Side-chain swaps in a nanobody against a host attachment protein

The target was a host attachment protein, or possibly one domain of it: MSRFDIGHKSWVIVCDGAKALFLRNDGDAGLVNLTVVDHQSQPDEATRDLGSDRPGRVHQSQGAGRSAMEDTDWHEQAEADFLKDVAGKIEKLVQSHEIKAMILVAPPKALGILRPELASLPEGVLRAEVDKDLVKMTVPEIEKHLAALR

The starting binder was a nanobody of 119 residues: EVQLLESGGGEVQPGGSLRLSCAASGFTFSSSQMSWYRQAPGKQREWVSVIYVSGITRYAESVKGRFTISRDNAKNTLYLQMSSLRAEDTAVYYCAKEVVEFNDPGFMWGQGTLVTVKP

Modelled complex:
Amino acid sequence: MSRFDIGHKSWVIVCDGAKALFLRNDGDAGLVNLTVVDHQSQPDEATRDLGSDRPGRVHQSQGAGRSAMEDTDWHEQAEADFLKDVAGKIEKLVQSHEIKAMILVAPPKALGILRPELASLPEGVLRAEVDKDLVKMTVPEIEKHLAALR
Amino acid sequence: EVQLLESGGGEVQPGGSLRLSCAASGFTFSSSQMSWYRQAPGKQREWVSVIYVSGITRYAESVKGRFTISRDNAKNTLYLQMSSLRAEDTAVYYCAKEVVEFNDPGFMWGQGTLVTVKP
């Protein structure tokens, strides 16, 4: 079985420094069907279009309330804090036996932050890392990208 | 079903304090990041604070040093301790839990609790 095969109930965690998608394959390795189980985002990235009445849909570049102050240390700290929290959530899901196998999909900078935080996962849980920024794609697009890696 | 119920709002003088609560149900509270937002009359809803699952907290610059977010996972309750209140803090305050639809974030909100800081 390829390290990129996504078995039944295996998870795919797709993230960057601002968003994370927690996907689970409710299909099988031959017919992947990823279900969104959960999502996290940095609040600054998520809040500007609150006038939309549809649940779960916010499309924003950056909020108008963001200061003109360009504090790159603040932005890097915010991304690191977010990703550490994502890693903590993954650990809890593994400890509760909800995640038994997973693939991690993130840009290289995010992977660099996540790897040390996930070092305590049981051997064999993290099956593969994919260094791509796919979090902005739809689930079918994510499925297509992952299928192309097989 | 996700349900969020804010309470603790009221009228207060400038410099005063209030503690807001949000009772949560319908999801695993201890595994969820939780946020406070507020909406002043005629303005867009704005982020106030977040508490992550790890316990890390972040604040909007306008409230940093004056507001403290906290949670009690045993009681499924989110809190916002507000101090040194100013007239510009007058708003309806909302507890928020992120929900997902596809790859876009969204929020479930409570009905809000009104905080009025008298001029």
């Amino acid at each position: 079985m390829s390290r990129f095969d996504i078995g039944h109930k295996s998870w795919v965690i797709v993230c960057d420094g601002a968003k994370a998608l927690f996907l689970r394959n409710d299909g099988d390795a031959g017919l992947v069907n990823l279900t969104v189980v959960d999502h996290q985002s940095q609040p600054d990235e998520a809040t500007r279009d609150l006038g939309s009445d549809r649940p779960g849909r916010v499309h924003q570049s950056q909020g108008a309330g963001r200061s003109a102050m360009e504090d790159t240390d603040w932005h890097e700290q915010a991304e690191a804090d977010f990703l550490k929290d994502v890693a903590g959530k993954i650990e809890k899901l593994v400890q509760s036996h909800e995640i038994k196998a997973m693939i991690l999909v993130a840009p290289p900078k995010a992977l660099g932050i996540l790897r040390p935080e996930l070092a305590s996962l049981p051997e064999g849980v993290l099956r593969a890392e994919v260094d791509k920024d796919l979090v902005k794609m739809t689930v079918p697009e994510i499925e297509k990208h992952l299928a192309a890696l097989r | 079903e996700v349900q969020l119920l804010e309470s603790g709002g009221g009228e207060v003088q400038p410099g005063g304090s209030l503690r807001l609560s949000c009772a949560a149900s319908g999801f695993t509270f201890s595994s969820s990041q939780m946020s406070w937002y507020r909406q002043a009359p005629g303005k867009q809803r704005e982020w106030v604070s977040v508490i992550y699952v790890s316990g890390i907290t972040r604040y909007a610059e306008s409230v940093k040093g004056r507001f403290t977010i906290s949670r009690d996972n045993a009681k499924n309750t989110l809190y916002l301790q507000m101090s040194s209140l100013r007239a510009e803090d007058t708003a309806v305050y909302y507890c928020a839990k992120e929900v997902v639809e596809f790859n876009d974030p969204g929020f479930m909100w409570g009905q809000g609790t009104l905080v009025t800081v008298k001029p």

Residues are numbered sequentially along each chain, with no antibody numbering scheme. Every structure and binding outcome here was computed, and none was checked by experiment.

The site had two main parts. One was a target strand running from Leu34 to Ser41, met by the binder's CDR3 and by Gln33 of CDR1. The other was a target helix bearing Ala78, Asp81, Phe82 and Asp85, met by CDR2. The binder's framework also leaned on the target's Pro43 and the residues just beyond it. Each round made one swap in the incumbent, meaning the best design so far.

Round 1. We begin in CDR2 with R58G. The binder's Arg58 lay against the target's Ala78 and formed a salt bridge with Asp81. Placed in the starting design, the swap shifted predicted binding unfavorably and was dropped. The variant could not be positioned reliably, so the reason is an inference: glycine gave up both the charge and the packing, and may have loosened the backbone.

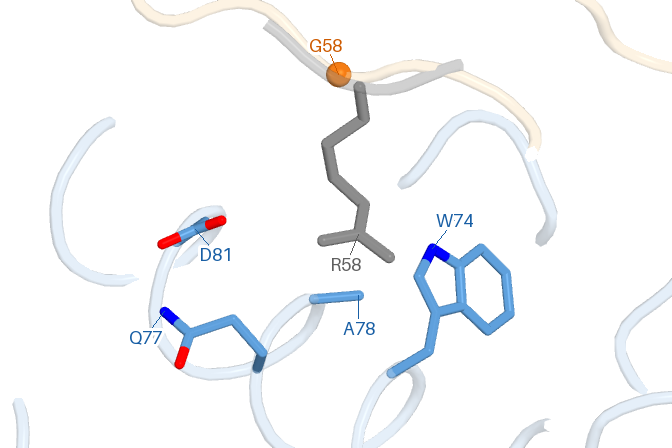
R58G beside the target's Ala78 and Asp81, with the old side chain gray, the new one orange and target residues blue, as in every close-up. In every panel, a dashed line is a polar contact in that particular model; the text counts only contacts that most of the models share.

Round 2. Y52K put lysine in place of a CDR2 tyrosine that rested on the target's Phe82 and Asp85. The variant was predicted to lose affinity, and Tyr52 stayed. No dependable bound arrangement emerged. Lysine might look attractive beside an aspartate, but its thin, flexible chain was probably a poor substitute for a broad ring against Phe82.

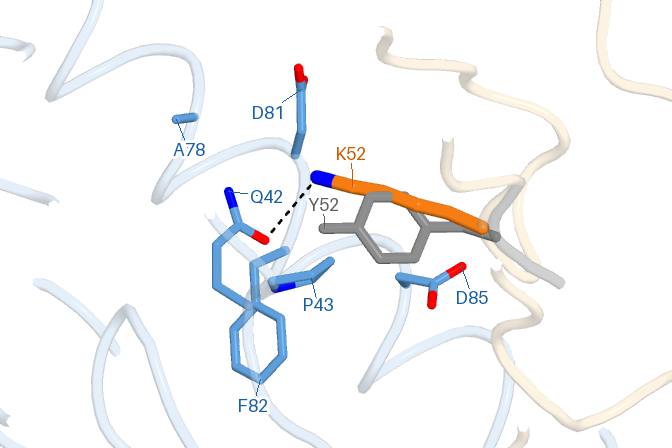
Y52K near the target's Asp81, Phe82 and Asp85.

Round 3. E98G removed a CDR3 side chain that lay along the target's His39, Gln40 and Ser41, hydrogen bonding to His39 and to both the side chain and backbone of Ser41. Compared with the incumbent, the variant's modelled binding was judged worse, and it was set aside. Its placement was uncertain, but glycine had no side chain to supply those bonds, which plausibly explained the loss.

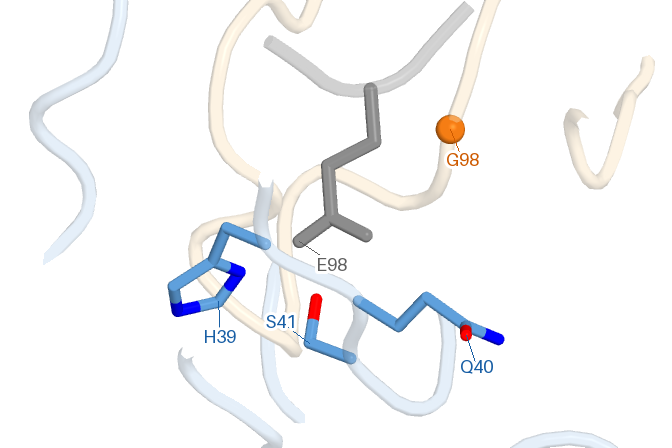
E98G laid onto the earlier design's pose, beside the target's His39, Gln40 and Ser41.

Round 4. E98N exchanged that same glutamate, with its bonds to the target's His39 and Ser41, for a shorter, neutral amide. Introduced into this binder, it greatly improved predicted binding, and the variant became the incumbent. The binder resettled, with Asn98 touching His39 and bonding to its backbone. Elsewhere in CDR3, Asn103 gained hydrogen bonds to the target backbone at Leu34 and Val36, and the Gly106 backbone bonded to His39. The binder's Arg58 lost its salt bridge, and Val100 its contact with His39. The smaller, uncharged residue seemed to let the whole loop fit the strand better.

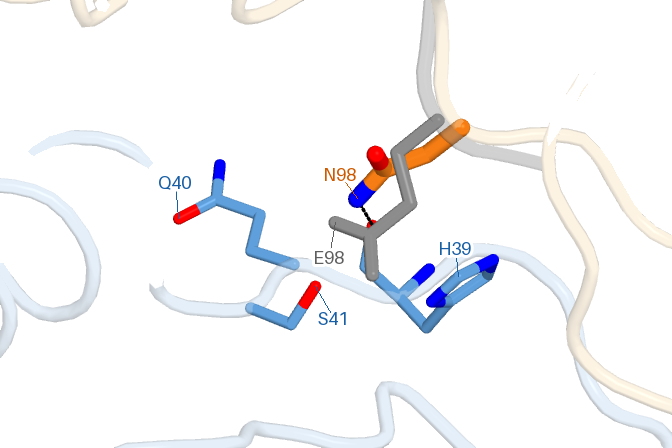
E98N beside the target's His39, Gln40 and Ser41.

Round 5. Y52L replaced the binder's ring on the target's Phe82 and Asp85 with a branched aliphatic chain. The variant was expected to bind less avidly than the incumbent and was not kept. Leu52 reached the same two residues, though the binder moved. With lysine also falling short, the helix appeared to prefer tyrosine's flat aromatic surface, and hydrophobicity alone seemed insufficient.

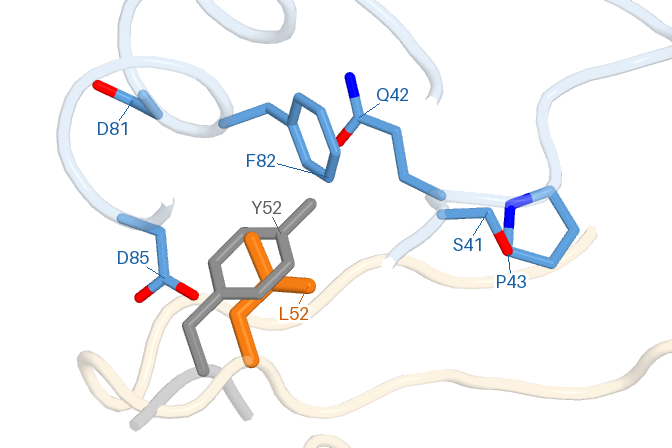
Y52L near the target's Pro43, Phe82 and Asp85.

Round 6. F107D put a carboxylate in CDR3 where Phe107 only grazed the target's Ser41. In the incumbent, it shifted computed binding sharply for the worse, so Phe107 remained. No trustworthy pose was found. So faint a contact hardly explained the loss; perhaps the ring supported the loop itself, or the charge was costly to shield from water.

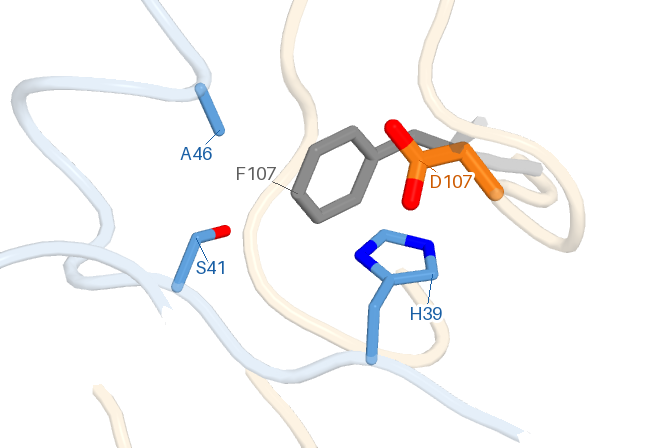
F107D laid onto the earlier design's pose, near the target's His39, Ser41 and Ala46.

Round 7. Y59G removed a CDR2 ring that just brushed the target's Trp74. The variant was predicted to keep about the same affinity, and the incumbent stood. Gly59 made no lasting target contact, while the neighboring Arg58 regained its salt bridge to the target's Asp81. Either the ring contributed little, or the restored bridge offset its loss.

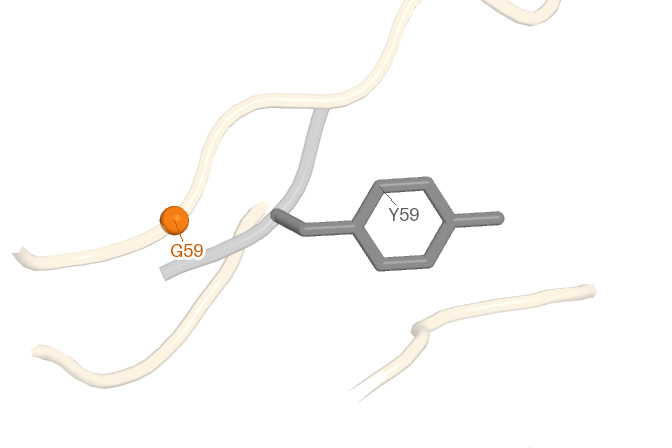
Y59G, with no target residue close enough to be drawn.

Round 8. F107L returned to the binder's Phe107 and its glancing contact with the target's Ser41. Weighed against the incumbent, modelled binding was judged equivalent, and the swap was not adopted. In an adjusted pose, Leu107 skimmed the target's Thr47, Leu50 and Val58, and the binder's Trp109 also met Val58. Set beside the aspartate result, this suggested that nonpolar bulk mattered here more than aromaticity.

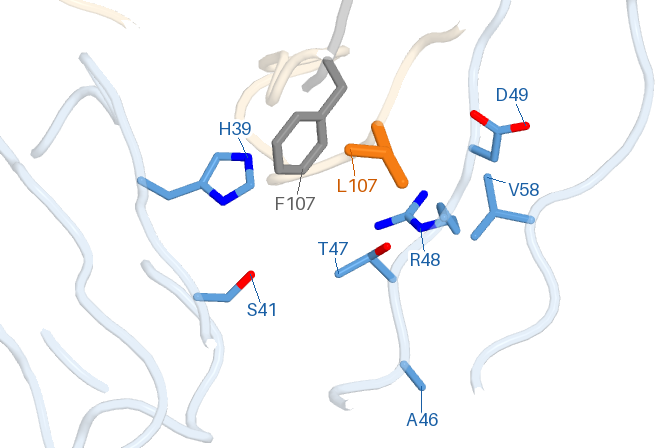
F107L near the target's Ser41, Thr47 and Val58.

Round 9. S35I enlarged a CDR1 serine that scarcely reached the target's Pro43. Once introduced, it improved predicted binding and was carried forward with E98N. Ile35 sat against Pro43, and the binder's Asn103 added contact with the target's Thr35. A proline ring offers a nonpolar surface, and isoleucine probably filled space beside it that the small, polar serine had left open.

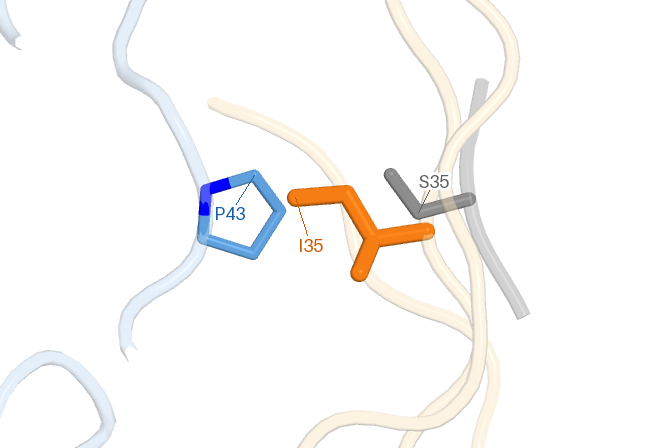
S35I beside the target's Pro43.

Round 10. N103L replaced the CDR3 amide that bonded to the target backbone at Leu34 and Val36 and lay against Thr35 and Val36. The variant was expected to bind far less avidly than the incumbent and was discarded. Leu103 kept only a faint touch on Val36. Leucine is close to asparagine in size, but its side chain cannot hydrogen bond, which pointed to those bonds as the likely anchor.

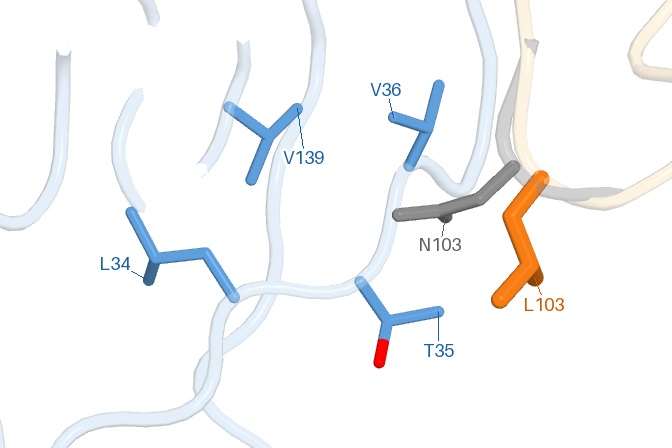
N103L beside the target's Leu34, Thr35 and Val36.

Round 11. I56L moved the branch point of a CDR2 side chain resting on the target's Asp81. Placed in the incumbent, it shifted predicted binding unfavorably, and Ile56 was retained. Leu56 still touched Asp81, so the contacts did not explain the difference. Isoleucine's branching next to the backbone may have held the local shape better.

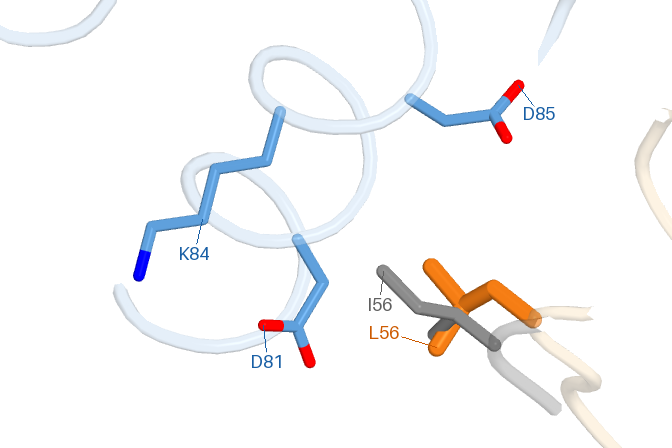
I56L near the target's Asp81, Lys84 and Asp85.

Round 12. V100Y put a large ring in CDR3 where valine met the target's Val36. The variant was predicted to lose a great deal of affinity and went no further. Tyr100 touched the target's Leu21, Val36 and His39, and its backbone bonded to His39. But the binder moved: its Asn103 lost the bond to Leu34, its Gln33 came away from Gln40, and its Asn98 traded the backbone of His39 for that of Ser41. Making room for the ring apparently cost more than the added contacts repaid.

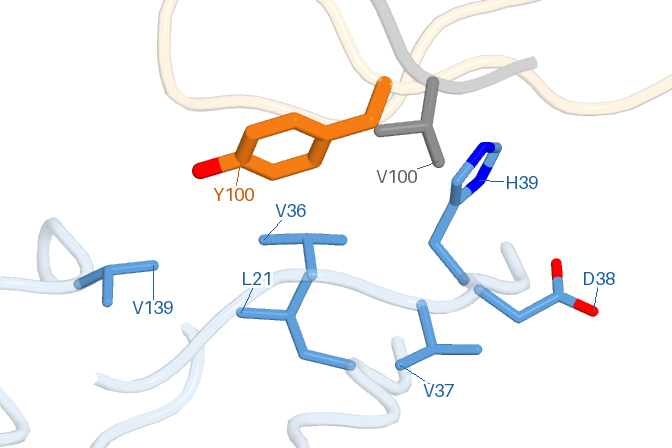
V100Y among the target's Leu21, Val36 and His39.

Round 13. F107N tried a neutral amide in place of the binder's Phe107, which in this incumbent lay against the target's His39 and Leu50. In the comparison, modelled binding was judged far worse, and phenylalanine stayed. The variant had no reliable placement. Since asparagine fared like aspartate while leucine was tolerated, lost hydrophobic bulk was a likelier cause than charge alone.

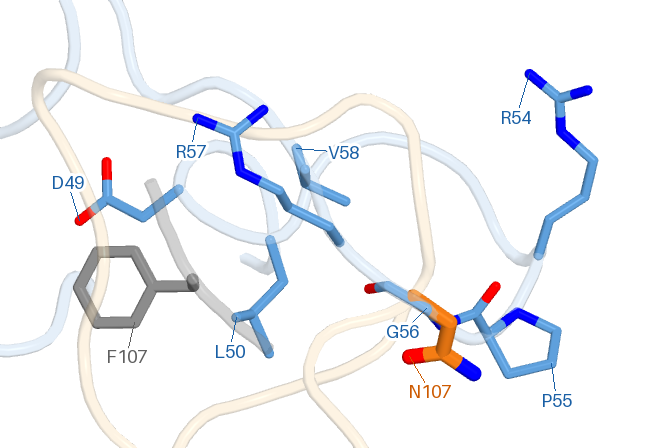
F107N laid onto the earlier design's pose, near the target's Leu50, Arg57 and Val58.

Round 14. Q33T shortened the CDR1 glutamine that touched the target's Gln40 and bonded to the Ser41 backbone. In this binder, it severely impaired computed binding and was rejected. Thr33 made only marginal contact with Gln40 and Asp85. The binder's Ile35 left Pro43, its Pro105 left Leu21, and its Asn103 lost the Leu34 bond. New contacts from Val53 and Arg58 to the target's Lys92 and Trp74, respectively, did not compensate. Threonine was probably too short to reach the strand's backbone.

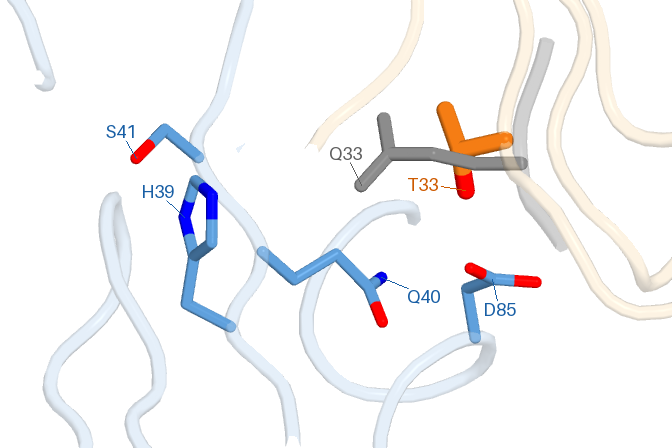
Q33T near the target's Gln40, Ser41 and Asp85.

Round 15. S31L changed a CDR1 serine whose backbone hydrogen bonded to the target's Lys89. The variant was expected to bind more avidly, and it became the incumbent, retaining S35I and E98N. Leu31 kept the backbone bond and, along with the binder's Val53, settled against the target's Lys92. As the pose adjusted, the binder's Asn98 gained a bond to Ser41 and lost the one to the His39 backbone, while its Pro105 and Phe107 left Leu21 and His39, respectively. Lysine has a long hydrocarbon stem, which likely gave leucine a useful nonpolar surface.

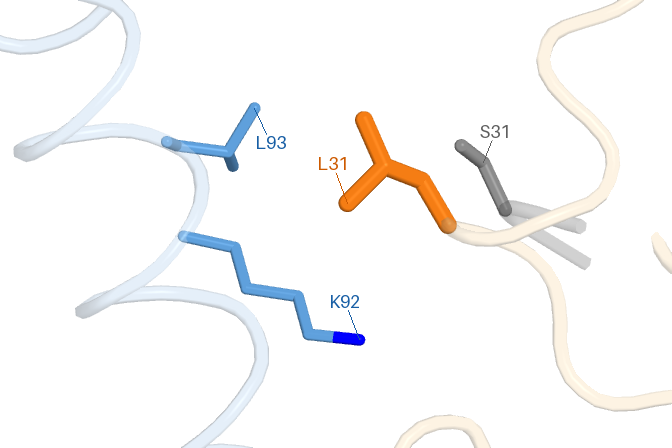
S31L beside the target's Lys92 and Leu93.

Round 16. I56K placed a positive charge where the binder's Ile56 touched the target's Asp81. In the incumbent, it moved predicted binding in the unfavorable direction and was dropped. Lys56 kept the contact and did form a salt bridge with Asp81. The binder shifted, its Asn98 trading Ser41 for the His39 backbone and its Phe107 returning to His39. Surface salt bridges often yield little, and with leucine also losing here, isoleucine's shape seemed the more valuable feature.

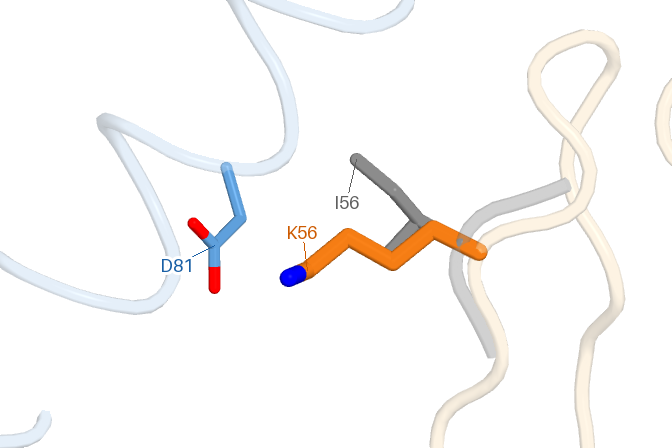
I56K beside the target's Asp81.

Round 17. P105L replaced a CDR3 proline lying against the target's His39. The variant was predicted to hold roughly the incumbent's affinity, so Pro105 stayed. In a changed pose, Leu105 reached the target's Leu21, Val36, His39 and Gln62, and made a backbone-to-backbone hydrogen bond with Gln60. These additions brought no clear benefit, possibly because the loop gave up proline's rigidity.

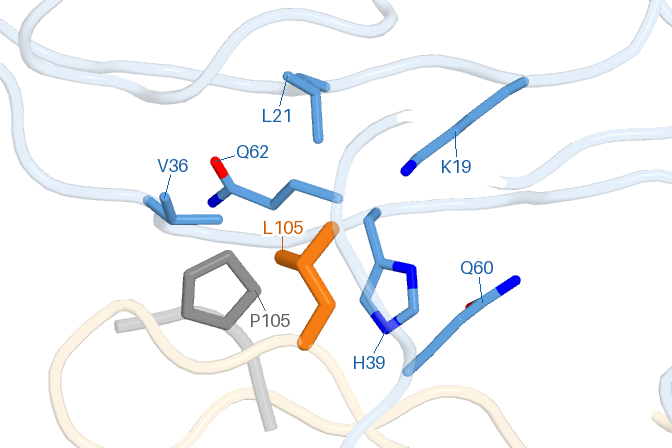
P105L among the target's Leu21, Val36, His39, Gln60 and Gln62.

Round 18. N98S shortened the binder's Asn98, which touched the target's His39 and bonded to it and to Ser41. Set against the incumbent, modelled binding was judged equivalent, and Asn98 remained. Ser98 stayed against His39 and bonded to its backbone and to the target's Asp38. The repositioned binder added contacts from its Arg45, Pro105 and Phe107 to Thr47, Leu21 and His39, respectively. Given the glutamate and glycine results, a short, neutral hydrogen bonder appeared to suit this position.

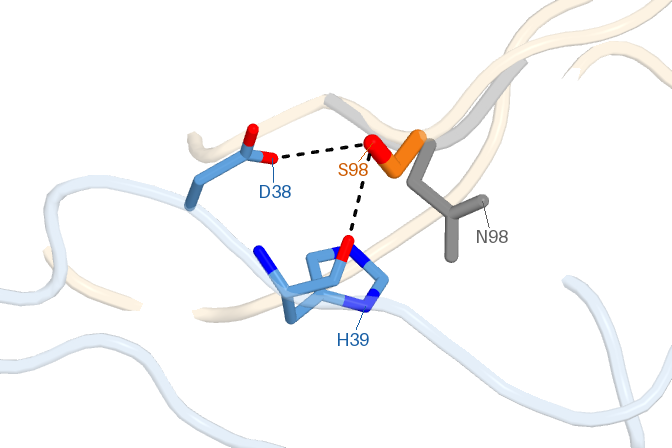
N98S with the old binder laid onto the new pose, beside the target's Asp38 and His39.

The best design overall was S31L/S35I/E98N, with a confidently modelled interface and predicted binding far better than that of the start. Its sequence was: EVQLLESGGGEVQPGGSLRLSCAASGFTFSLSQMIWYRQAPGKQREWVSVIYVSGITRYAESVKGRFTISRDNAKNTLYLQMSSLRAEDTAVYYCAKNVVEFNDPGFMWGQGTLVTVKP

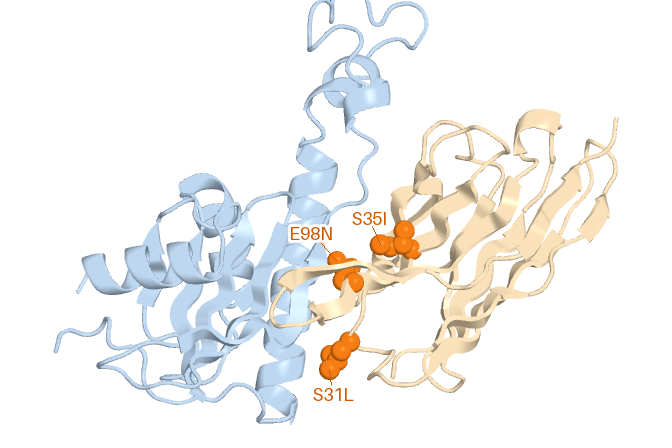
The whole final complex, with the target pale blue, the binder pale orange and the side chains that differ from the start as orange spheres.

So what did this target want from a binder? Along its strand, the predictions favored neutral hydrogen bonders of suitable length: asparagine or serine at binder position 98, with Asn103 and Gln33 reaching the target backbone. They preferred compact valine to tyrosine at 100, and a sizable hydrophobic residue, phenylalanine or leucine, at 107.

Along the target helix, they favored the binder's aromatic Tyr52 against Phe82, its Ile56 and Arg58 beside Asp81, and its Leu31 against Lys92. The binder's Val53 and Ser54 also bonded to Asp85, though neither was varied. Isoleucine was preferred to serine at 35, although its touch on the target's Pro43 was not among the final model's main contacts. Binder positions 59 and 105 each tolerated the one swap tried.

The predictions argued against glycine at 58 or 98, polar residues at 107, and swaps that removed the amides at 33 and 103. Neither extra contacts nor a new salt bridge guaranteed better predicted binding, so each side chain had to be judged by its effect on the whole interface.